# Reading an antibody interface on a PqqD family protein

The binder, an antibody Fv, covers a patch of a PqqD family protein made of two helices and their connecting loop, where acidic side chains mingle with nonpolar ones. All structures and binding effects here are computed by a model, not measured at the bench.

Target: MSLKVSRNPAVDLAPMKNESVLFQPETNKFCLLNATAAFLWNQLERPCTVTELAQKLCDHFDGVSLTEAIRDVEQTVNELLSTKCLTSSQI

Starting design: VH: QVQLVQSGAEVKKPGSSVKVSCKASGDTDKYLTISWVRQAPGQGLEWMGGILINYDLKNYAPKFQDTVTITADKSTNTVYMEMRSLRSEDTAVYYCASVEDTGNGNTVLGPWGQGTLVTVSS VL: QSALTQPASVSGSPGQSITISCTGTSSDVKNLKYISWYQQHPGKAPKLMIFDVSKRPSGVSNRFSGSKSGNTASLTISGLQVEDEADYYCSSYIKKKKIHVFGGGTKLTVL

The two are predicted to dock like this:
């Protein structure tokens, strides 16, 4: 898969103790992140593919296989793209 | 259930290469993952490597890293295992098997193809 | 050398119970978390009998059970039947390396 995703630079972590909440100023909405989404957000200092993110997720969470990680990453990335918390580009 | 059908038996000379195919059909999805396992006559099972087809993610046992190449054709769900620089000790039955997650971070093998006998002799 | 060690053979009579051992000899497999067992009849592909140490796939007889103690996993077959005569392999998934390893196999003879 050649699609890369990045944090939307307009989106910030909410100024709270809970790092699982993002603010999207374009929609004026908060994006609630579950544990998977919060982990993936933190990994996106640079653009990553789904498979790169899945490797990181699989290596971090002991109970998740690579295939399960790919499923989880795809679902999470699609949700964050739909809320404009992530952006995508093709390579 | 996934069904796996492999190409027919091969007879090869030492130093040549072989390419065995494994076509998956039935209840496949986009996460279809195929492993290759070989078994020399009278010997045990030996895991060689695998591929997650639609993501072209591959991994190999260290023993096979330099001599085996696993590829796939996504349009037909066909996986290929190519082994180079064949030696007589590479004579074996070569199986493909689908990979299933157990839900605990583990994976297991099955269903299996029917096996392909590769004989390497001069 | 396999990281999983099995006896070369075991035998039993119909109706008896037998146990096949599988001992982890490397750090990759010592906790035995991901041990599975496969049955193979001559000329046939292997069949998964036990996964995650002790769980049975759908369609596998409850005569087959798995357990572990220390660094040894066990496959127990109760009420032995002639059709249980086969080769049995333990296997482990090594998640950090994303590879599988097999034990050397155990030939079960039913007399």
């Amino acid at each position: 898969m050649s699609l890369k995703v990045s944090r939307n630079p307009a989106v910030d972590l909410a100024p709270m103790k809970n790092e699982s909440v993002l603010f999207q100023p374009e929609t004026n909405k908060f994006c609630l992140l579950n544990a998977t989404a919060a982990f993936l957000w933190n990994q996106l200092e640079r653009p990553c593919t789904v498979t790169e993110l899945a490797q990181k997720l699989c290596d971090h969470f002991d109970g998740v296989s690579l295939t399960e990680a790919i499923r989880d990453v795809e679902q999470t990335v699609n949700e964050l793209l739909s809320t404009k918390c992530l952006t995508s580009s093709q390579i | 259930q996934v069904q796996l059908v492999q190409s027919g038996a091969e007879v090869k000379k030492p130093g040549s290469s072989v390419k065995v195919s494994c076509k998956a059909s039935g209840d496949t999805d986009k996460y279809l993952t195929i492993s290759w396992v070989r078994q020399a006559p009278g010997q045990g099972l030996e895991w060689m490597g695998g591929i997650l087809i639609n993501y072209d993610l591959k991994n190999y046992a260290p023993k096979f890293q330099d001599t085996v190449t696993i590829t796939a054709d996504k349009s037909t769900n066909t996986v290929y295992m190519e082994m180079r620089s064949l030696r007589s000790e590479d004579t074996a039955v070569y199986y493909c098997a689908s990979v299933e997650d157990t839900g605990n971070g583990n994976t297991v093998l099955g269903p299996w193809g029917q096996g392909t006998l590769v004989t390497v002799s001069s | 050398q396999s990281a999983l060690t099995q006896p070369a053979s075991v035998s039993g009579s119909p109706g008896q119970s037998i146990t096949i051992s599988c001992t982890g000899t490397s750090s990759d497999v010592k906790n035995l978390k991901y041990i599975s067992w496969y049955q193979q009849h001559p000329g046939k592909a292997p069949k998964l009998m036990i996964f995650d140490v002790s769980k049975r796939p759908s369609g596998v007889s409850n005569r087959f059970s798995g357990s572990k103690s220390g660094n040894t996993a066990s496959l127990t077959i109760s009420g032995l039947q002639v059709e249980d005569e086969a080769d049995y392999y333990c296997s482990s998934y090594i998640k950090k390396k994303k590879i599988h390893v097999f034990g050397g196999g155990t030939k079960l003879t039913v007399l």

H: and L: mark the binder's heavy and light chains, and unprefixed residues belong to the target. Numbering is sequential along each chain, not an antibody scheme. Each step makes swaps in the template, the best design so far, and is judged against it.

## The loop from Phe61 to Ser65

Step 1. What do H:p.Asp29Ser, H:p.Leu52Asp and H:p.Thr107Glu do?

Prediction: They are harmful, and the template stays. In CDR-H3, H:Glu107 gains hydrogen bonds to Ser65, Thr67 and nearby backbone, but H:Asp101 loses its bond to Ser65 and H:Tyr31 leaves Thr67 and Ile70. H:Asp52 sets a charge against nonpolar Ile70, a possible cost. Heavy position 29 makes no lasting contact either way.

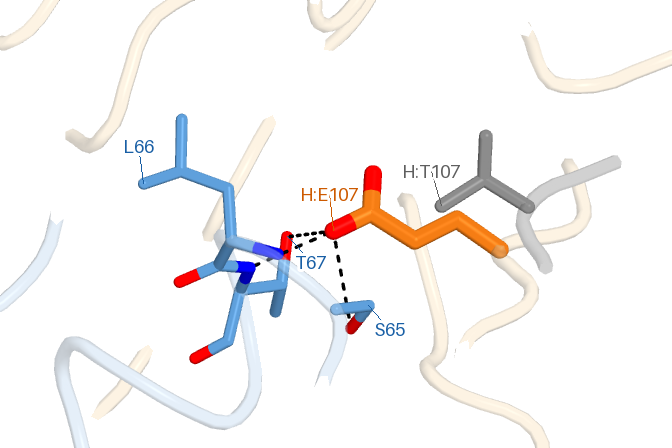
H:p.Thr107Glu beside Ser65, Leu66 and Thr67, with the old side chain gray, the new one orange and target residues blue. Only one of the repeated predictions is pictured each time, with dashes for its possible hydrogen bonds; some don't hold up in repeat predictions, and the text doesn't count them.

Step 2. How about H:p.Tyr55Lys, L:p.Tyr34His and L:p.Lys95Arg?

Prediction: The set is very harmful, leaving no reliable placement of the binder. In the template, L:Tyr34 only grazes Asp62, but H:Tyr55 hydrogen-bonds to Glu74, and L:Lys95 in CDR-L3 to the backbone of Cys58, Phe61, Asp62 and Val64. That backbone pocket may suit lysine's compact tip better than arginine's broad one.

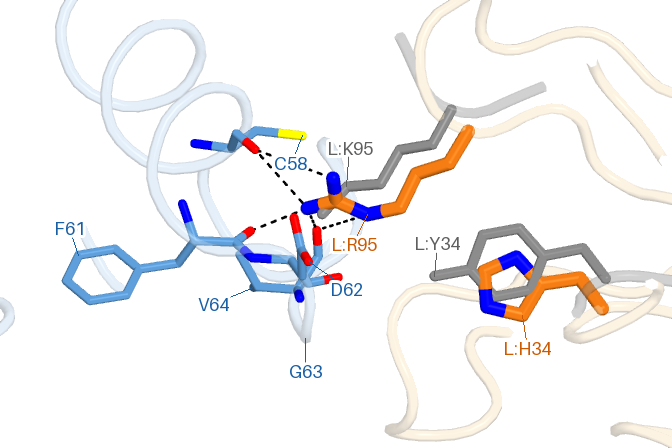
L:p.Lys95Arg and L:p.Tyr34His with Cys58 and Phe61 through Val64.

Step 3. What follows from H:p.Asn104Arg, L:p.Tyr34Arg and L:p.His100Tyr?

Prediction: Together they are helpful, and all three enter the template. Where tyrosine brushed Asp62, L:Arg34 in CDR-L1 forms a salt bridge and a hydrogen bond to its backbone, and L:Lys95 also settles against Asp62. This probably explains the gain, since H:Arg104 stays marginal and light position 100 has no steady contact.

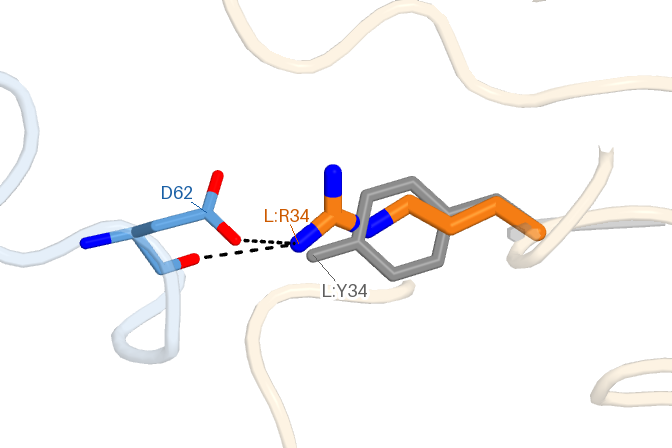
L:p.Tyr34Arg next to Asp62.

Step 4. And H:p.Thr107His with L:p.Arg34Tyr?

Prediction: This pair is strongly harmful. H:His107 engages Ser65 and Thr67, and H:Asp101 pairs with Arg71. However, L:Tyr34 keeps only the backbone bond to Asp62, and H:Tyr55 stops resting on Glu74. The lost salt bridge to Asp62 may outweigh the additions.

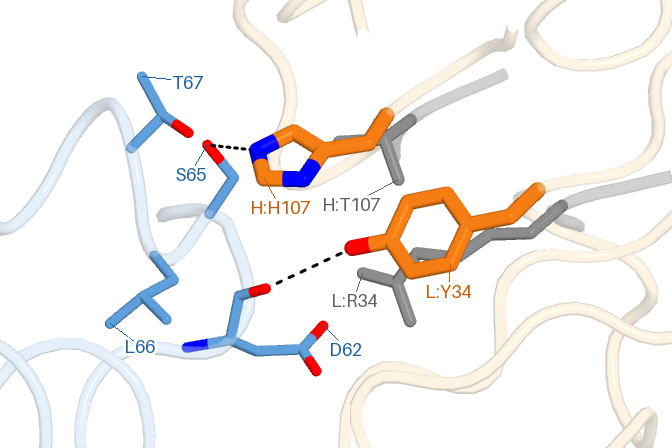
H:p.Thr107His and L:p.Arg34Tyr with Asp62 and Ser65 through Thr67.

## The helical face around Ile70

Step 5. How do H:p.Tyr31Gln, H:p.Thr33Lys, H:p.Tyr55His and H:p.Thr107Ser fare?

Prediction: They are very harmful, with no trustworthy complex. Both threonines are peripheral in the template, whereas H:Tyr31 in CDR-H1 covers Thr67, Ile70 and Arg71, and H:Tyr55 in CDR-H2 covers Thr51, Ile70 and Glu74. Smaller polar residues probably cannot replace those rings.

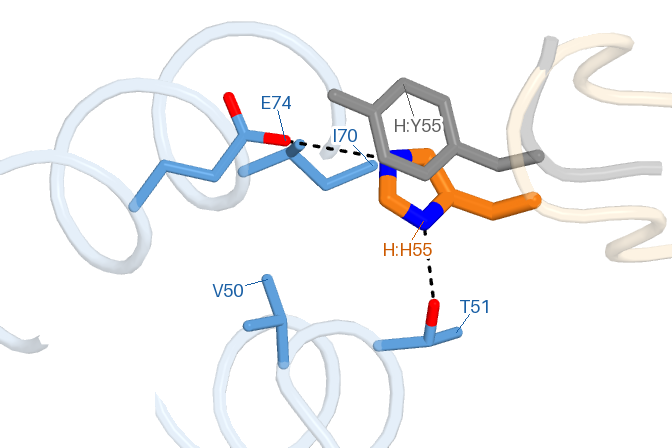
H:p.Tyr55His among Val50, Thr51, Ile70 and Glu74.

Step 6. What about H:p.Tyr31Phe, H:p.Thr33Ser, H:p.Leu52Pro and H:p.Tyr55Ala?

Prediction: The effect is severely harmful, and the binder's position becomes uncertain. Both tyrosines hydrogen-bond to Glu74, which phenylalanine and alanine side chains cannot do. H:Thr33 and H:Leu52 have little contact to lose, though proline might distort CDR-H2.

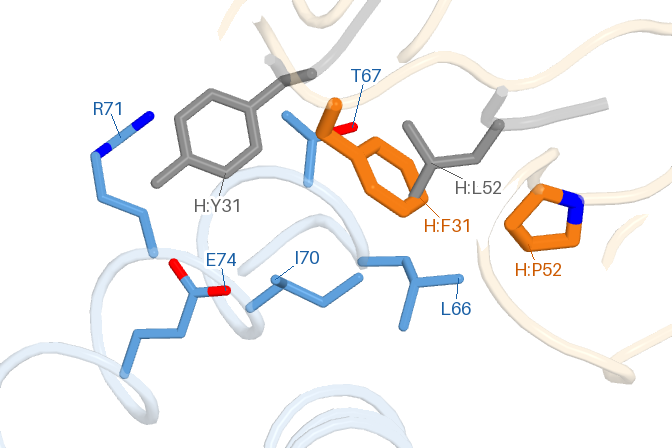
H:p.Tyr31Phe and H:p.Leu52Pro near Leu66, Thr67, Ile70, Arg71 and Glu74.

Step 7. Where do H:p.Tyr55Asn, H:p.Leu57Tyr and H:p.Gly103Leu lead?

Prediction: This trio is highly harmful and yields no dependable structure. Asparagine may be too short to span Thr51 and Glu74. Bulk also increases where H:Leu57 meets Thr51 and H:Gly103 skims Glu68.

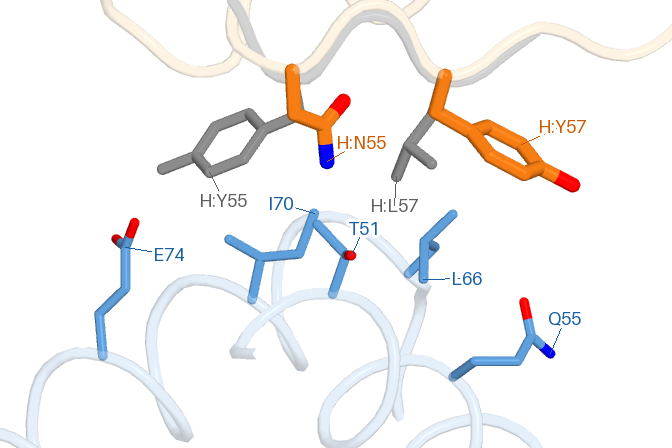
H:p.Tyr55Asn and H:p.Leu57Tyr overlaid on the template's pose, near Thr51, Leu66, Ile70 and Glu74.

Step 8. What comes of H:p.Tyr55Arg, H:p.Leu57Asp, L:p.Arg34Leu and L:p.Lys98Gly?

Prediction: They are very harmful, and no convincing arrangement emerges. The light-chain swaps remove the charges that pair with Asp62 and Asp59, while the heavy-chain swaps put charges where neutral side chains lie against Thr51. Either change could be responsible.

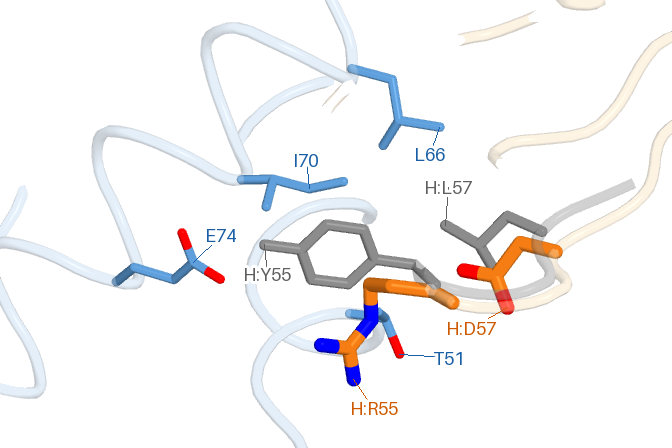
H:p.Tyr55Arg and H:p.Leu57Asp overlaid on the template's pose, near Thr51, Leu66, Ile70 and Glu74.

Step 9. What happens with H:p.Tyr31Trp, H:p.Tyr55Glu, H:p.Thr107Asp and L:p.Lys33Leu?

Prediction: The combination is strongly harmful, and its contacts cannot be read reliably. It adds acids facing an acidic surface, replaces both tyrosines at Glu74, and removes the lysine paired with Asp62. Charge repulsion is a plausible contributor.

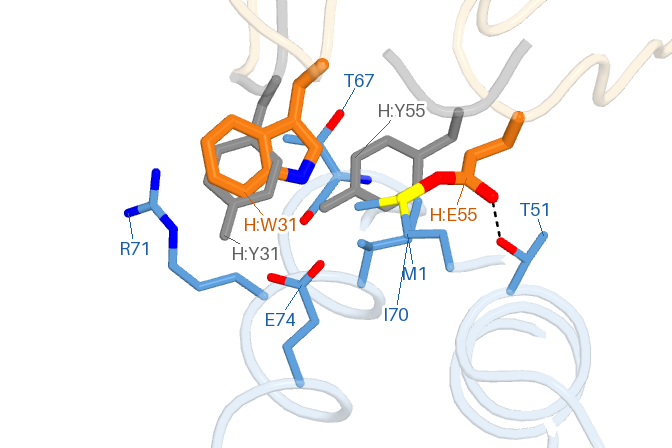
H:p.Tyr31Trp and H:p.Tyr55Glu with Thr51, Thr67, Ile70, Arg71 and Glu74.

## Leu66, Thr67 and their surroundings

Step 10. How do H:p.Lys30Arg, H:p.Leu52Ile, H:p.Arg104Thr and L:p.Ile35Leu fare?

Prediction: The set is helpful, and the template takes all four. Leucine only skimmed Ile70, but H:Ile52, branched nearer its backbone, sits against Leu66 and Thr67, a likely source of the gain. H:Asp101 adds a hydrogen bond to Thr67, though L:Lys95 packs less against Asp62. H:Arg30 preserves the salt bridge to Glu74, and the other swapped positions make little or no contact.

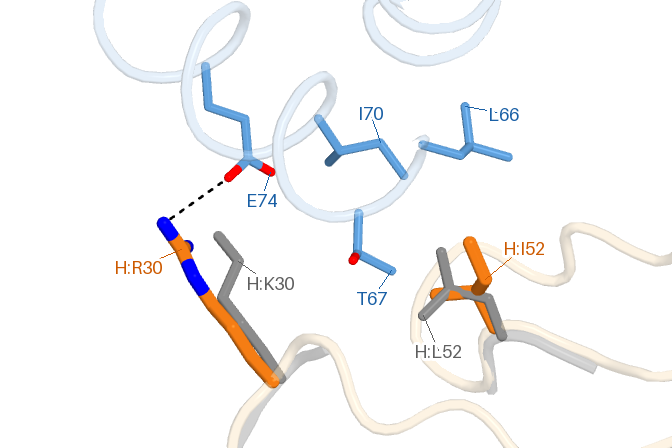
H:p.Leu52Ile and H:p.Lys30Arg with Leu66, Thr67, Ile70 and Glu74.

Step 11. What do H:p.Tyr55Leu, H:p.Gly103Ile, H:p.Thr104Glu and H:p.Thr107Ser bring?

Prediction: These swaps are very harmful. H:Leu55 retains Ile70 but loses Thr51 and Glu74, while H:Ile52 slips off Leu66 and Thr67. The three CDR-H3 positions hardly engage the target, although H:Glu104 brings a possibly unwelcome charge near Asp62.

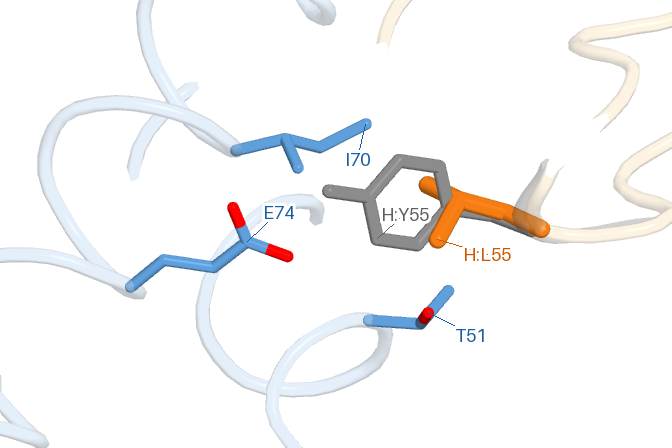
H:p.Tyr55Leu beside Thr51, Ile70 and Glu74.

Step 12. How about H:p.Ile52Leu, H:p.Gly105Val and L:p.Arg34Asn?

Prediction: The result is severely harmful, with no credible binding geometry. Asparagine lacks the charge for Asp62, and leucine previously made little contact. H:Gly105 hydrogen-bonds to Gly63, backbone to backbone, a close approach that valine might obstruct.

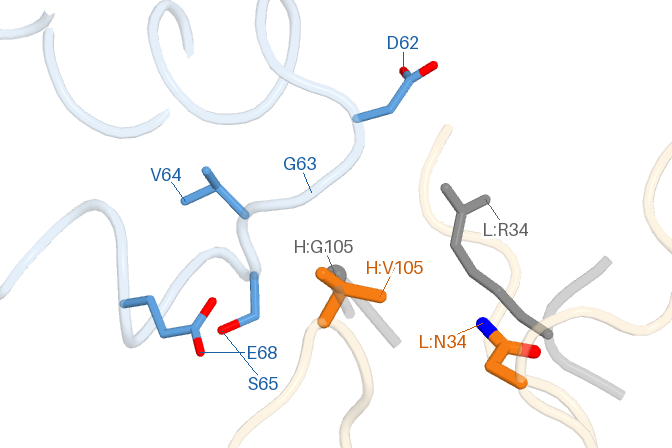
H:p.Gly105Val and L:p.Arg34Asn with Asp62 through Ser65 and Glu68.

Step 13. What if H:p.Tyr31Arg accompanies L:p.Arg34Lys?

Prediction: The pair is highly harmful. H:Arg31 gains a salt bridge to Glu74 but gives up Thr67. L:Lys34 makes no lasting contact, and L:Lys33 also lets go of Asp62. Positive charge alone seems insufficient at light position 34, where arginine's reach may matter.

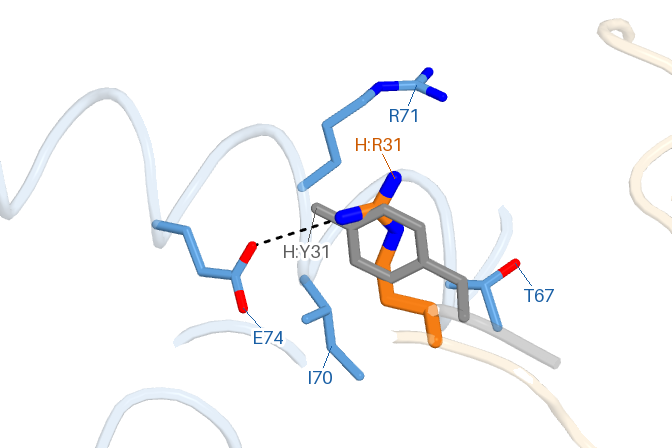
H:p.Tyr31Arg among Thr67, Ile70, Arg71 and Glu74.

## From Glu68 to Glu74

Step 14. What is the effect of H:p.Asn54Thr and H:p.Asp101Asn?

Prediction: It is helpful, and both join the template. H:Asn101 keeps the hydrogen bonds to Ser65 and Thr67 and still lies against Glu68, now without a like charge. Relieved repulsion is the likely reason, as heavy position 54 has no steady contact. Nearby, H:Tyr55 shifts its packing from Glu74 to Val50, and H:Tyr31 closes on Glu74.

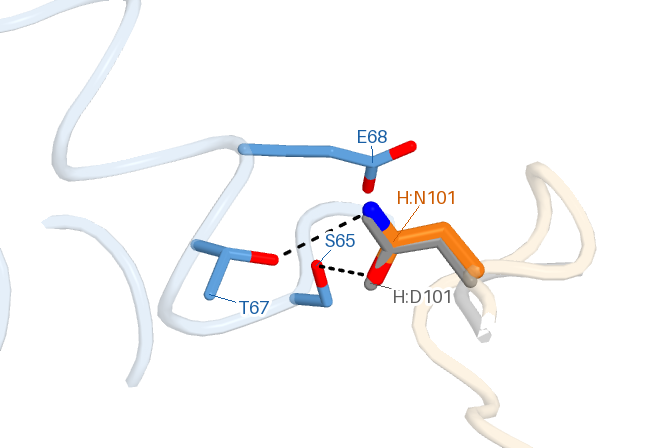
H:p.Asp101Asn beside Ser65, Thr67 and Glu68.

Step 15. Where do H:p.Tyr31Phe, H:p.Tyr55Trp, H:p.Gly105Tyr and H:p.Thr107Ser lead?

Prediction: They are strongly harmful, and the model cannot place the binder with assurance. Heavy positions 31 and 55 stay aromatic but lose the hydroxyls suited to Glu74, while H:Tyr105 could crowd Gly63.

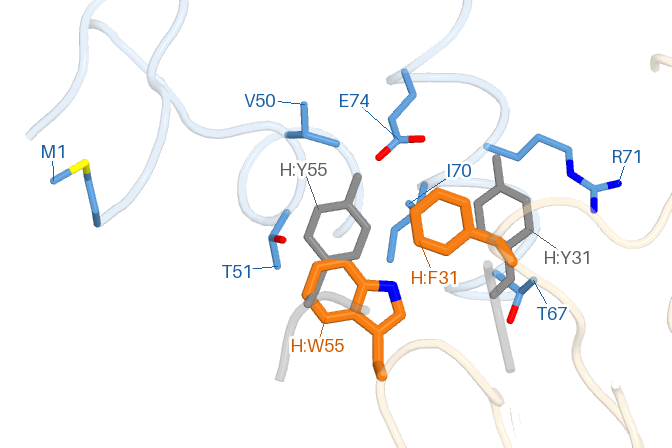
H:p.Tyr31Phe and H:p.Tyr55Trp with Val50, Thr51, Thr67, Ile70, Arg71 and Glu74.

Step 16. And H:p.Arg30Lys with H:p.Tyr55Leu?

Prediction: This is harmful, so the template stands. H:Lys30 maintains the salt bridge to Glu74, which points to leucine as the likelier cause. H:Leu55 holds Ile70 but loses Val50, Thr51 and the hydrogen bond to Glu74.

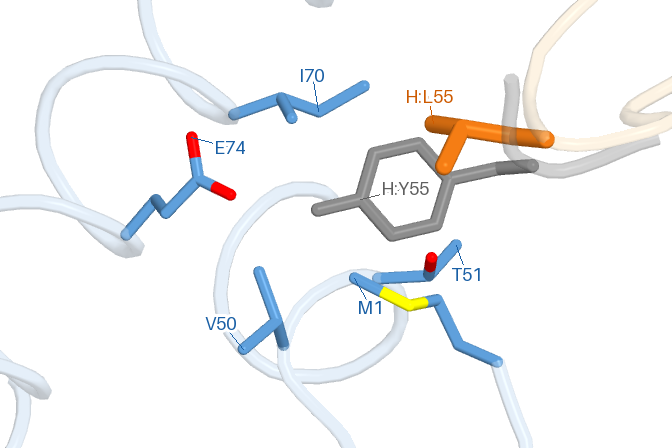
H:p.Tyr55Leu among Val50, Thr51, Ile70 and Glu74.

## The whole interface

The best design comes from step 14, incorporates steps 3 and 10, and is predicted to be far better than the start.

Final design: VH: QVQLVQSGAEVKKPGSSVKVSCKASGDTDRYLTISWVRQAPGQGLEWMGGIIITYDLKNYAPKFQDTVTITADKSTNTVYMEMRSLRSEDTAVYYCASVENTGTGNTVLGPWGQGTLVTVSS VL: QSALTQPASVSGSPGQSITISCTGTSSDVKNLKRLSWYQQHPGKAPKLMIFDVSKRPSGVSNRFSGSKSGNTASLTISGLQVEDEADYYCSSYIKKKKIYVFGGGTKLTVL

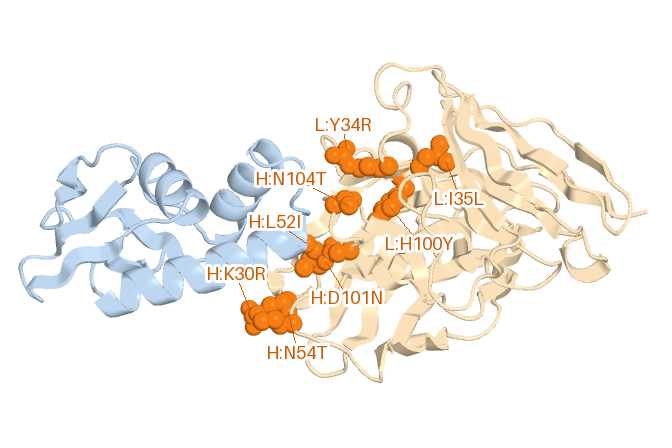
The final complex, with the target pale blue, the binder pale orange and side chains that differ from the start as orange spheres.

Because swaps always come in groups, the preferences at single positions are inferences. On the helices, the predictions favor H:Tyr31 and H:Tyr55, whose rings cover Ile70 while they hydrogen-bond to Glu74. They also favor a positive residue at heavy position 30, branched, nonpolar H:Ile52 against Leu66 and Thr67, and neutral, polar H:Asn101 beside Glu68.

Around the loop, they favor L:Arg34 and L:Lys33 at Asp62, L:Lys98 at Asp59, L:Lys95 in the backbone pocket, and small H:Gly105 against Gly63. They argue against replacing either tyrosine, removing those light-chain charges, or placing acids near the target's own. Extra contacts at heavy position 107 do not appear to repay losses among these anchors.